Engineer: The target is 2-iminobutanoate/2-iminopropanoate deaminase from Acetobacter: MAHTRLRPFNTKDTYPEQELDNDLCQAVITQNTIYLRGQVPQDLDTRENVGVGDPAAQAEKVMDNIELLLSEADAKLTDICKVTVYLTDIRYREATYRVLGRRMKGVFPVFTGLVVVALARPEWLIEVDVIAERE

The starting nanobody, numbered sequentially along its chain, is: QVQLVESGGGLVQAGGSLRLSCAASGFTGSINRMAWYRQAPGKEREWVAAIYIRGGITRYADSVKGRFTISRDNAKNTVYLQMNSLKPEDTAVYYCNVAHLPSRTEWEQYWGQGTQVTVSA

Here is the predicted structure of the unmutated complex.
């Protein structure tokens, strides 16, 4: 049973400052289930950070990344089933959730939100995990 | 067999325009993204623009935004890059890139051979 791996990379090449050697990818597709890598407010093509210091702008970029990856997996936002949101401060919650709610209007995902001590880079105020199921 | 054929490169003066084409053939299954990259001598290949087929979304690198336009001919499976207001720093080999799902278990990328764009001062 083969799994499809979208946008494979090694952290040595993509994040050389971390000095880690991990083989990852942006998404894994089993038969119809799509597992997205936790999306951060970093451009998928240029790797530049977007919306530094601005949780709403970061949430917009994260949703753009999610939509682009789902499109590459032949899926769409309405295929999202599970969303998990990681915040570095509870004060970012409402701004983040307003963006996510607007972008996923009518999707009705199951949803978990957490505050964590830190994400992998201090510039990232949010990270979002997504599991989707395409027909 | 899959083929990507780029054309439209050449020599142009700064401020001028060129239109690159990439004809894609031999694909089975979904074409999900068509994109342009470029590589200047001594530099790494960099992304320039992309068009995402399912959503009709177009995206551009900041260095070309407002000057370049990516578009697609639905009937011919051809992607275009209209390059206006060209600058010497746009000098590079331009590569077409296609990402597609030939089946639900495979996601693949293909690259063209490249077409040279030279912008003289």
């Amino acid at each position: 049973m083969a799994h499809t791996r979208l946008r494979p990379f090694n952290t040595k090449d993509t994040y050389p400052e971390q000095e880690l050697d991990n083989d990852l990818c942006q998404a894994v597709i089993t038969q119809n289930t799509i597992y997205l890598r936790g999306q951060v407010p970093q451009d998928l093509d240029t790797r530049e950070n977007v919306g530094v210091g601005d949780p709403a702008a970061q949430a917009e970029k994260v949703m753009d990344n999610i939509e682009l990856l789902l499109s590459e997996a032949d899926a769409k936002l309405t295929d999202i089933c599970k969303v998990t949101v990681y915040l570095t401060d509870i004060r970012y919650r409402e701004a983040t959730y307003r963006v996510l709610g607007r972008r996923m209007k009518g999707v009705f995902p199951v949803f978990t939100g957490l505050v964590v001590v830190a994400l992998a880079r201090p510039e990232w105020l949010i990270e979002v995990d997504v599991i989707a199921e395409r027909e | 067999q899959v083929q990507l054929v780029e054309s439209g490169g050449g020599l142009v003066q700064a401020g001028g325009s060129l239109r690159l084409s990439c004809a894609a053939s031999g694909f089975t299954g979904s074409i999900n993204r068509m994109a342009w990259y470029r590589q200047a001598p001594g530099k790494e290949r960099e992304w320039v623009a992309a068009i995402y087929i399912r959503g009709g979304i177009t995206r551009y690198a900041d260095s070309v935004k407002g000057r370049f336009t990516i578009s697609r001919d639905n009937a011919k499976n051809t992607v275009y890059l209209q390059m206006n207001s060209l600058k010497p720093e746009d000098t590079a080999v331009y590569y077409c890139n296609v990402a597609h799902l030939p089946s639900r278990t495979e996601w693949e990328q293909y690259w063209g051979q490249g077409t040279q764009v030279t912008v003289s001062a």

Analyst: None of these binders has been made or tested, so structures and outcomes alike are predictions.

Engineer: Binder N32, in CDR1, rests against the target's helical E72. What's the verdict on N32T?

Analyst: Unfavourable, with weaker predicted binding. Threonine keeps that contact and hydrogen-bonds to E72's backbone, while binder R54 gains contact with target S71. These additions don't explain the decline.

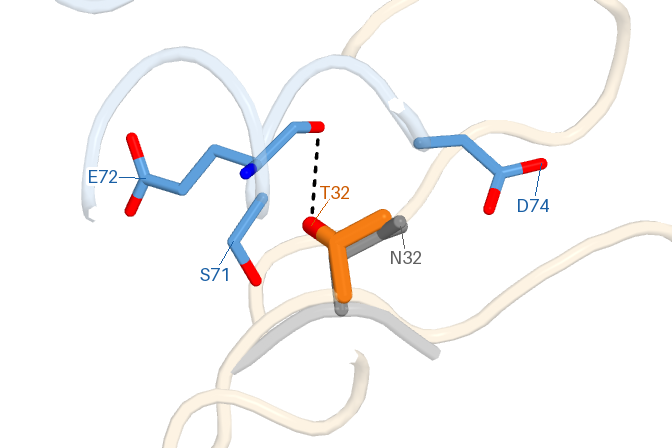
N32T near target S71, E72 and D74, with the old side chain gray, the new one orange and target residues blue. Each close-up shows one of several predicted models, with close polar atoms joined by dashes; the text follows the consensus of the predictions, so the two can differ.

Engineer: R33, also in CDR1, forms salt bridges with target D45 and E72, near target R7. If you tried R33Q, what would you anticipate?

Analyst: A large predicted decline, with no reliable binding pose. Glutamine is neutral, so losing the charge pairing probably outweighs any relief from repulsion by R7.

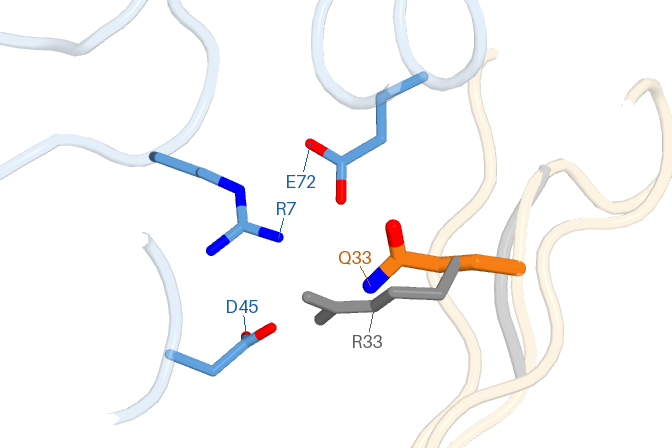
R33Q overlaid on the earlier pose, with target R7, D45 and E72.

Engineer: R104 in CDR3 lies against target R134 and hydrogen-bonds to target N32 and E135's backbone. Does R104N together with R33K favour binding or disfavour it?

Analyst: Strongly disfavours it in the model, which cannot place the binder confidently. Lysine keeps the charge at 33, so arginine's reach and hydrogen bonding may matter at either site.

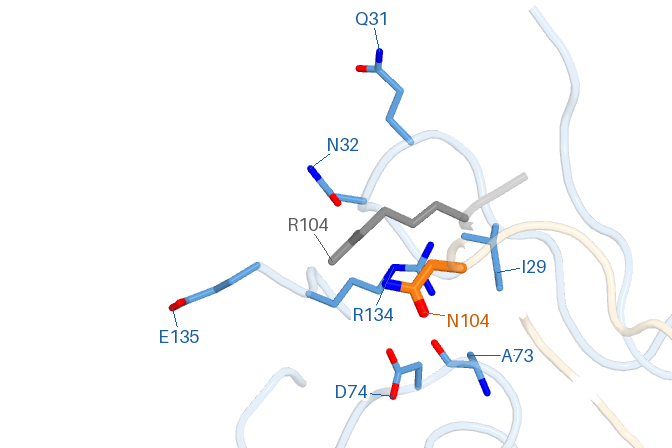
R104N overlaid on the earlier pose, near target N32, R134 and E135.

Engineer: In CDR3, L101 touches target A73 and D74, E106 makes a backbone hydrogen bond to target T4, and Q109 has no lasting contact. Label the N32T, L101F, E106S, Q109E variant as gain, loss or neutral.

Analyst: A large predicted loss, without a dependable pose. N32T is unfavourable alone, but the blame for this larger drop can't be assigned.

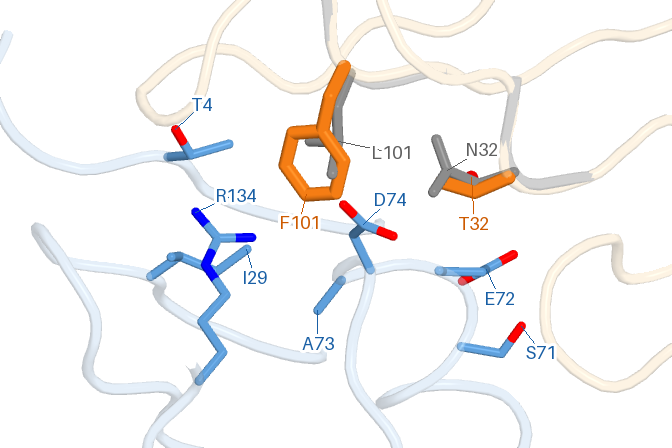
L101F and N32T near target I29, E72, A73 and D74.

Engineer: R59 in CDR2 pairs with target D43 and D45 and leans on L68, near K61. What's the verdict on R59S?

Analyst: Very unfavourable: the prediction finds no convincing complex. Serine is short and uncharged, so it probably gives up both the acidic loop and the packing on L68.

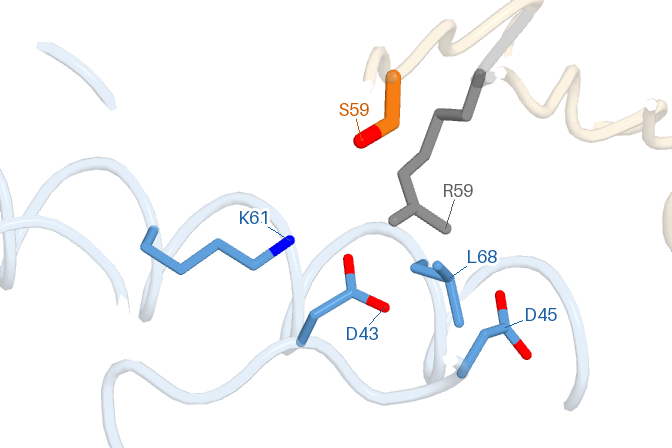
R59S with target D43, D45, K61 and L68.

Engineer: S30 in CDR1 has no stable contact, and T105, like E106, makes a backbone hydrogen bond to target T4. What would you expect from S30R, N32T, T105N and E106S?

Analyst: A predicted improvement, so all four carry forward. R30 forms a salt bridge with target D74, T32 touches E72 and D74 and bonds to E72's backbone, and the T4 bonds survive. Binder W107 reaches E72, while R33 loses its D45 bridge. The new charge pair is a plausible cause, but isn't isolated.

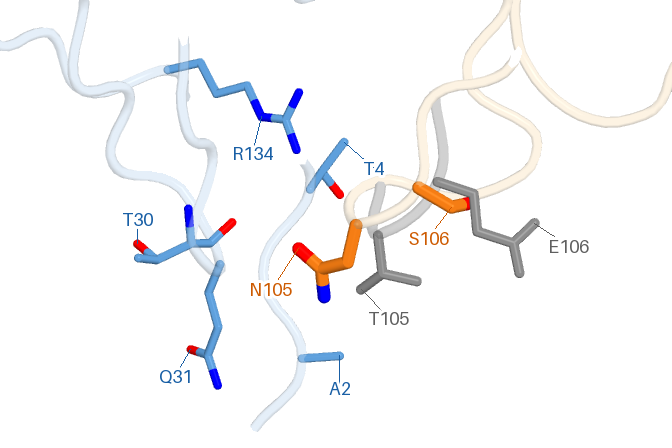
T105N and E106S near target T4, Q31 and R134.

Engineer: G55 in CDR2 has no steady hold on the target. Does G55A favour binding or disfavour it?

Analyst: Favours it in the prediction, and it joins the best design so far. A55 makes a backbone hydrogen bond to target S71. Binder R54 trades contact with A75 for S71 and K76, and W107 leaves E72. Alanine is less flexible than glycine and may steady the loop against the helix.

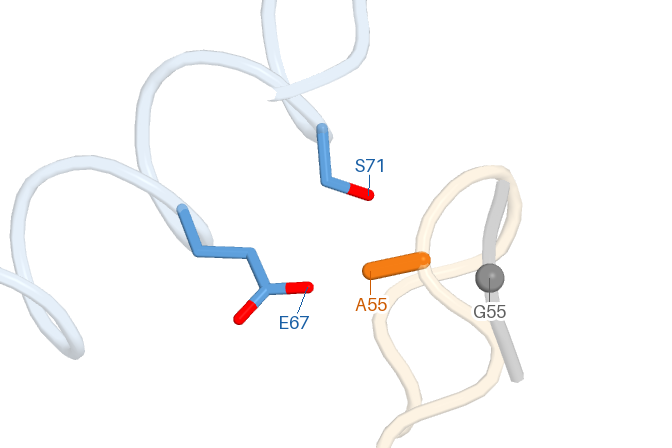
G55A with target E67 and S71.

Engineer: L101 sits against target A73 and D74. Is L101F alone a gain, a loss or neutral?

Analyst: Neutral, as modelled, so it isn't kept. The ring also reaches target I29, and binder R33 regains D45, but these extra contacts bring no clear benefit.

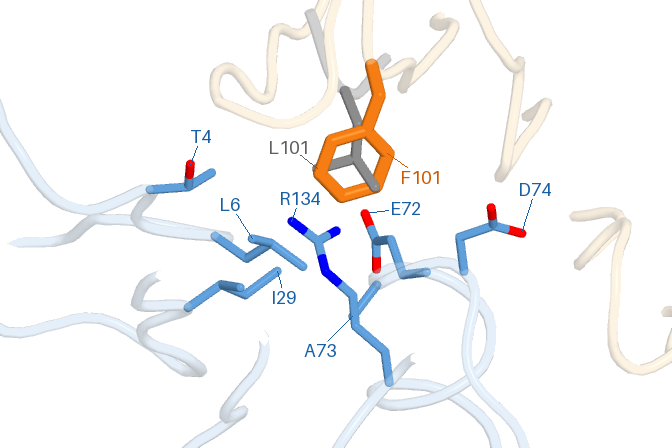
L101F with target I29, A73 and D74.

Engineer: Binder R54 pairs with target D74, A55 bonds to S71, R59 bridges D43 and D45, and W107 covers L6 and R7. What's the verdict on R54K, A55L, R59G and W107R?

Analyst: Much weaker predicted binding, with no trustworthy pose. Losing R59 may be enough, as R59S suggests. W107R also puts a positive charge beside target R7, which could add repulsion.

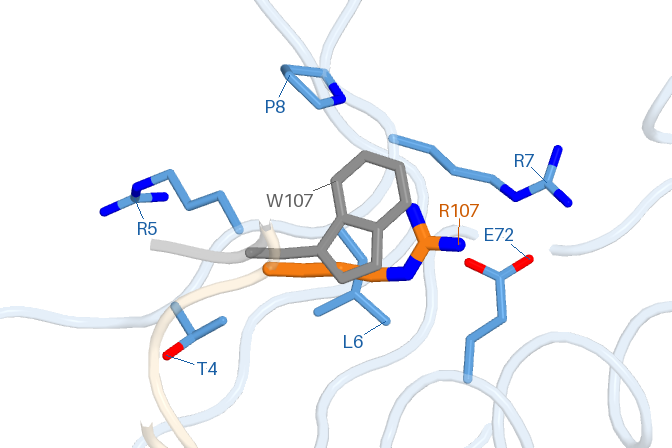
W107R overlaid on the earlier pose, near target L6 and R7.

Engineer: Binder T32 nestles against target E72 and hydrogen-bonds to its backbone. What would you anticipate from T32K?

Analyst: A steep predicted decline, leaving the binder's placement uncertain. Despite the nearby acids, lysine may be too long for a site that accommodates asparagine or threonine.

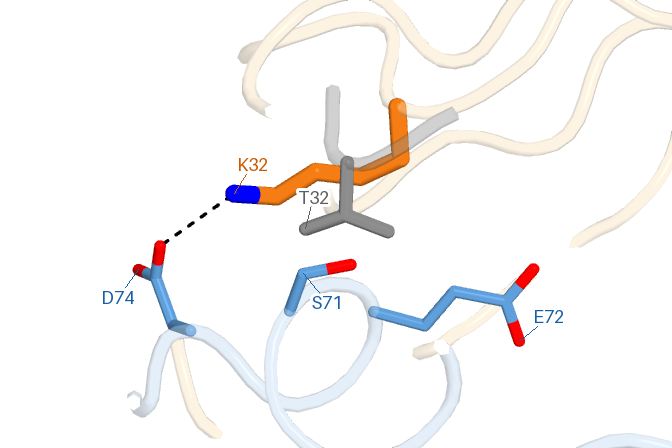
T32K with target S71, E72 and D74.

Engineer: H100 in CDR3 has no persistent contact, and L101 still meets target A73 and D74. Does H100Y with L101F favour binding or disfavour it?

Analyst: Favours it, the model says, and both carry forward. F101 lies on target I29 and A73, and target E72 gains contact with binder W107 while losing Y52. Since L101F alone is neutral, the benefit points to H100Y or the pairing. Y100 makes no steady contact, so it may act by shaping the loop.

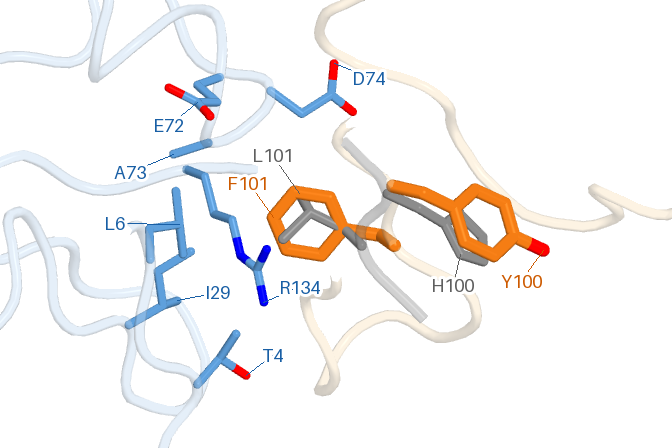
L101F and H100Y near target I29, E72 and A73.

Engineer: Binder R33 pairs with target E72, Y52 hydrogen-bonds to R7 and touches L68 and S71, R104 lies along R134, and N105 bonds to T4. How would you label R33Y, Y52F, R104M and N105R together?

Analyst: A heavy predicted loss, with no clear binding pose. The variant removes R33's charge, Y52's hydroxyl and R104's polar tip. The first echoes R33Q, though any could contribute.

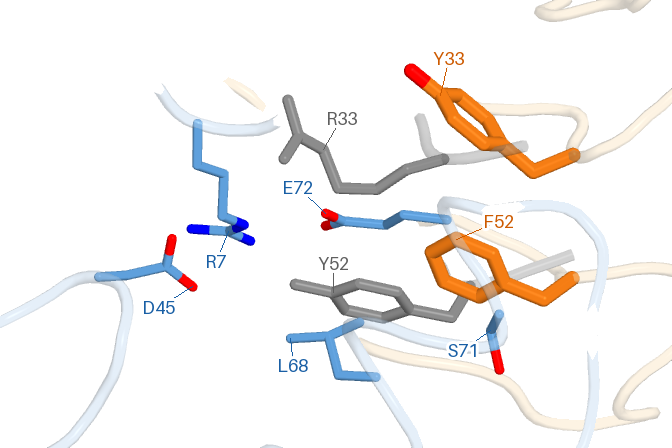
Y52F and R33Y with target R7, D45, L68, S71 and E72.

Engineer: Binder R30 and R54 both pair with target D74, Y52 rests on the helix, and F101 touches I29 and A73. What's the verdict on R30Y, Y52G, R54Y and F101Y?

Analyst: Strongly unfavourable in the prediction, which settles on no pose. D74 loses its positive partners and glycine removes the ring against L68. Either could be costly, but the effects can't be separated.

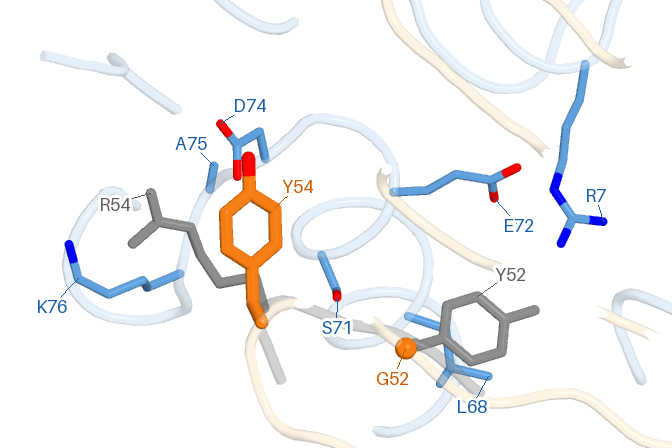
R54Y and Y52G overlaid on the earlier pose, near target R7, L68, S71 and D74.

Engineer: R30 has that D74 salt bridge, while I53 in CDR2 only grazes target S71. What would you expect from R30L with I53S?

Analyst: A large predicted decline. L30 still touches D74 but cannot pair with its charge, and S53 has no lasting contact. Binder T32 loses D74, Y52 loses S71, and R54 loses its backbone bond to S71, although R33 regains D45. The missing charge, a loosened CDR2 or both may be responsible.

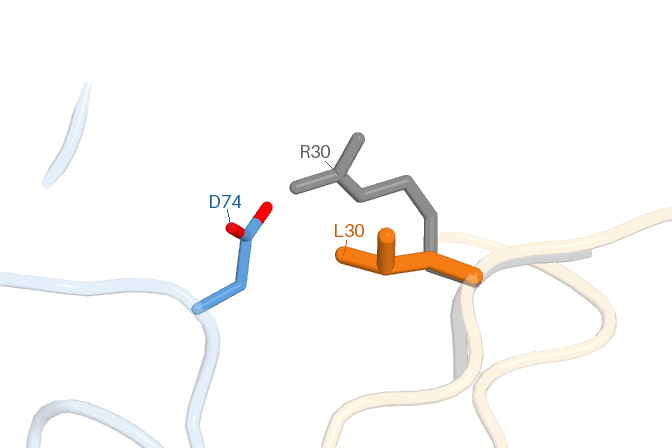
R30L with target D74.

Engineer: Binder Q109 has no regular contact with the target. Does Q109E favour binding or disfavour it?

Analyst: Neither, going by the prediction, so it isn't kept. Glutamate also stays clear of the target, probably too distant for its charge to matter.

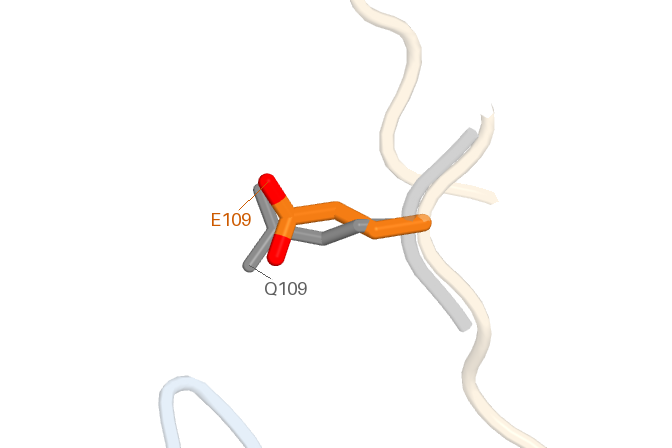
Q109E, with no target residue close enough to draw.

Engineer: Which design is best overall?

Analyst: The one carrying S30R, N32T, G55A, H100Y, L101F, T105N and E106S. Its modelled interface is confident, and its predicted binding is far better than the start's. Its sequence is: QVQLVESGGGLVQAGGSLRLSCAASGFTGRITRMAWYRQAPGKEREWVAAIYIRAGITRYADSVKGRFTISRDNAKNTVYLQMNSLKPEDTAVYYCNVAYFPSRNSWEQYWGQGTQVTVSA

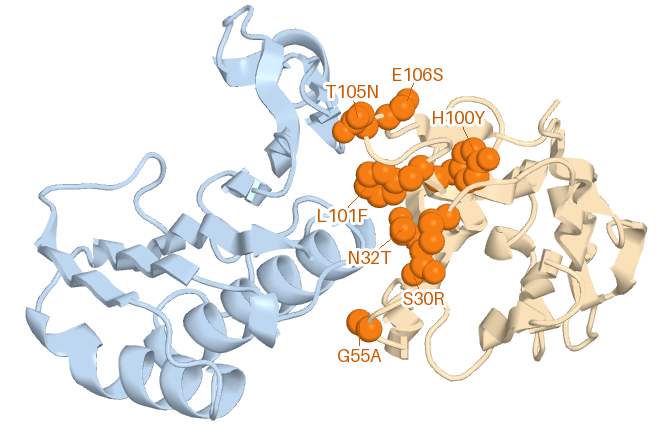
The final complex, with the target pale blue, the binder pale orange and side chains that differ from the start as orange spheres.

Engineer: What does this target want from a binder?

Analyst: The predictions favour arginines facing its acidic residues: binder R33 at E72, R59 at D43 and D45, and R30 and R54 at D74. The evidence is clearest for R33 and R59, where single replacements are very costly.

Around the target's helix, they favour alanine at binder position 55 and a compact residue at 32, though threonine helps at most in combination. In CDR3, they favour Y100 paired with F101. Binder Y52, R104 and W107 supply aromatic packing or hydrogen bonds and seem worth keeping, although they change only alongside other mutations. Position 105 holds target T4 through its backbone, with either threonine or asparagine.

The predictions argue against removing those arginines, putting lysine at 32, or assuming that an extra contact means stronger binding.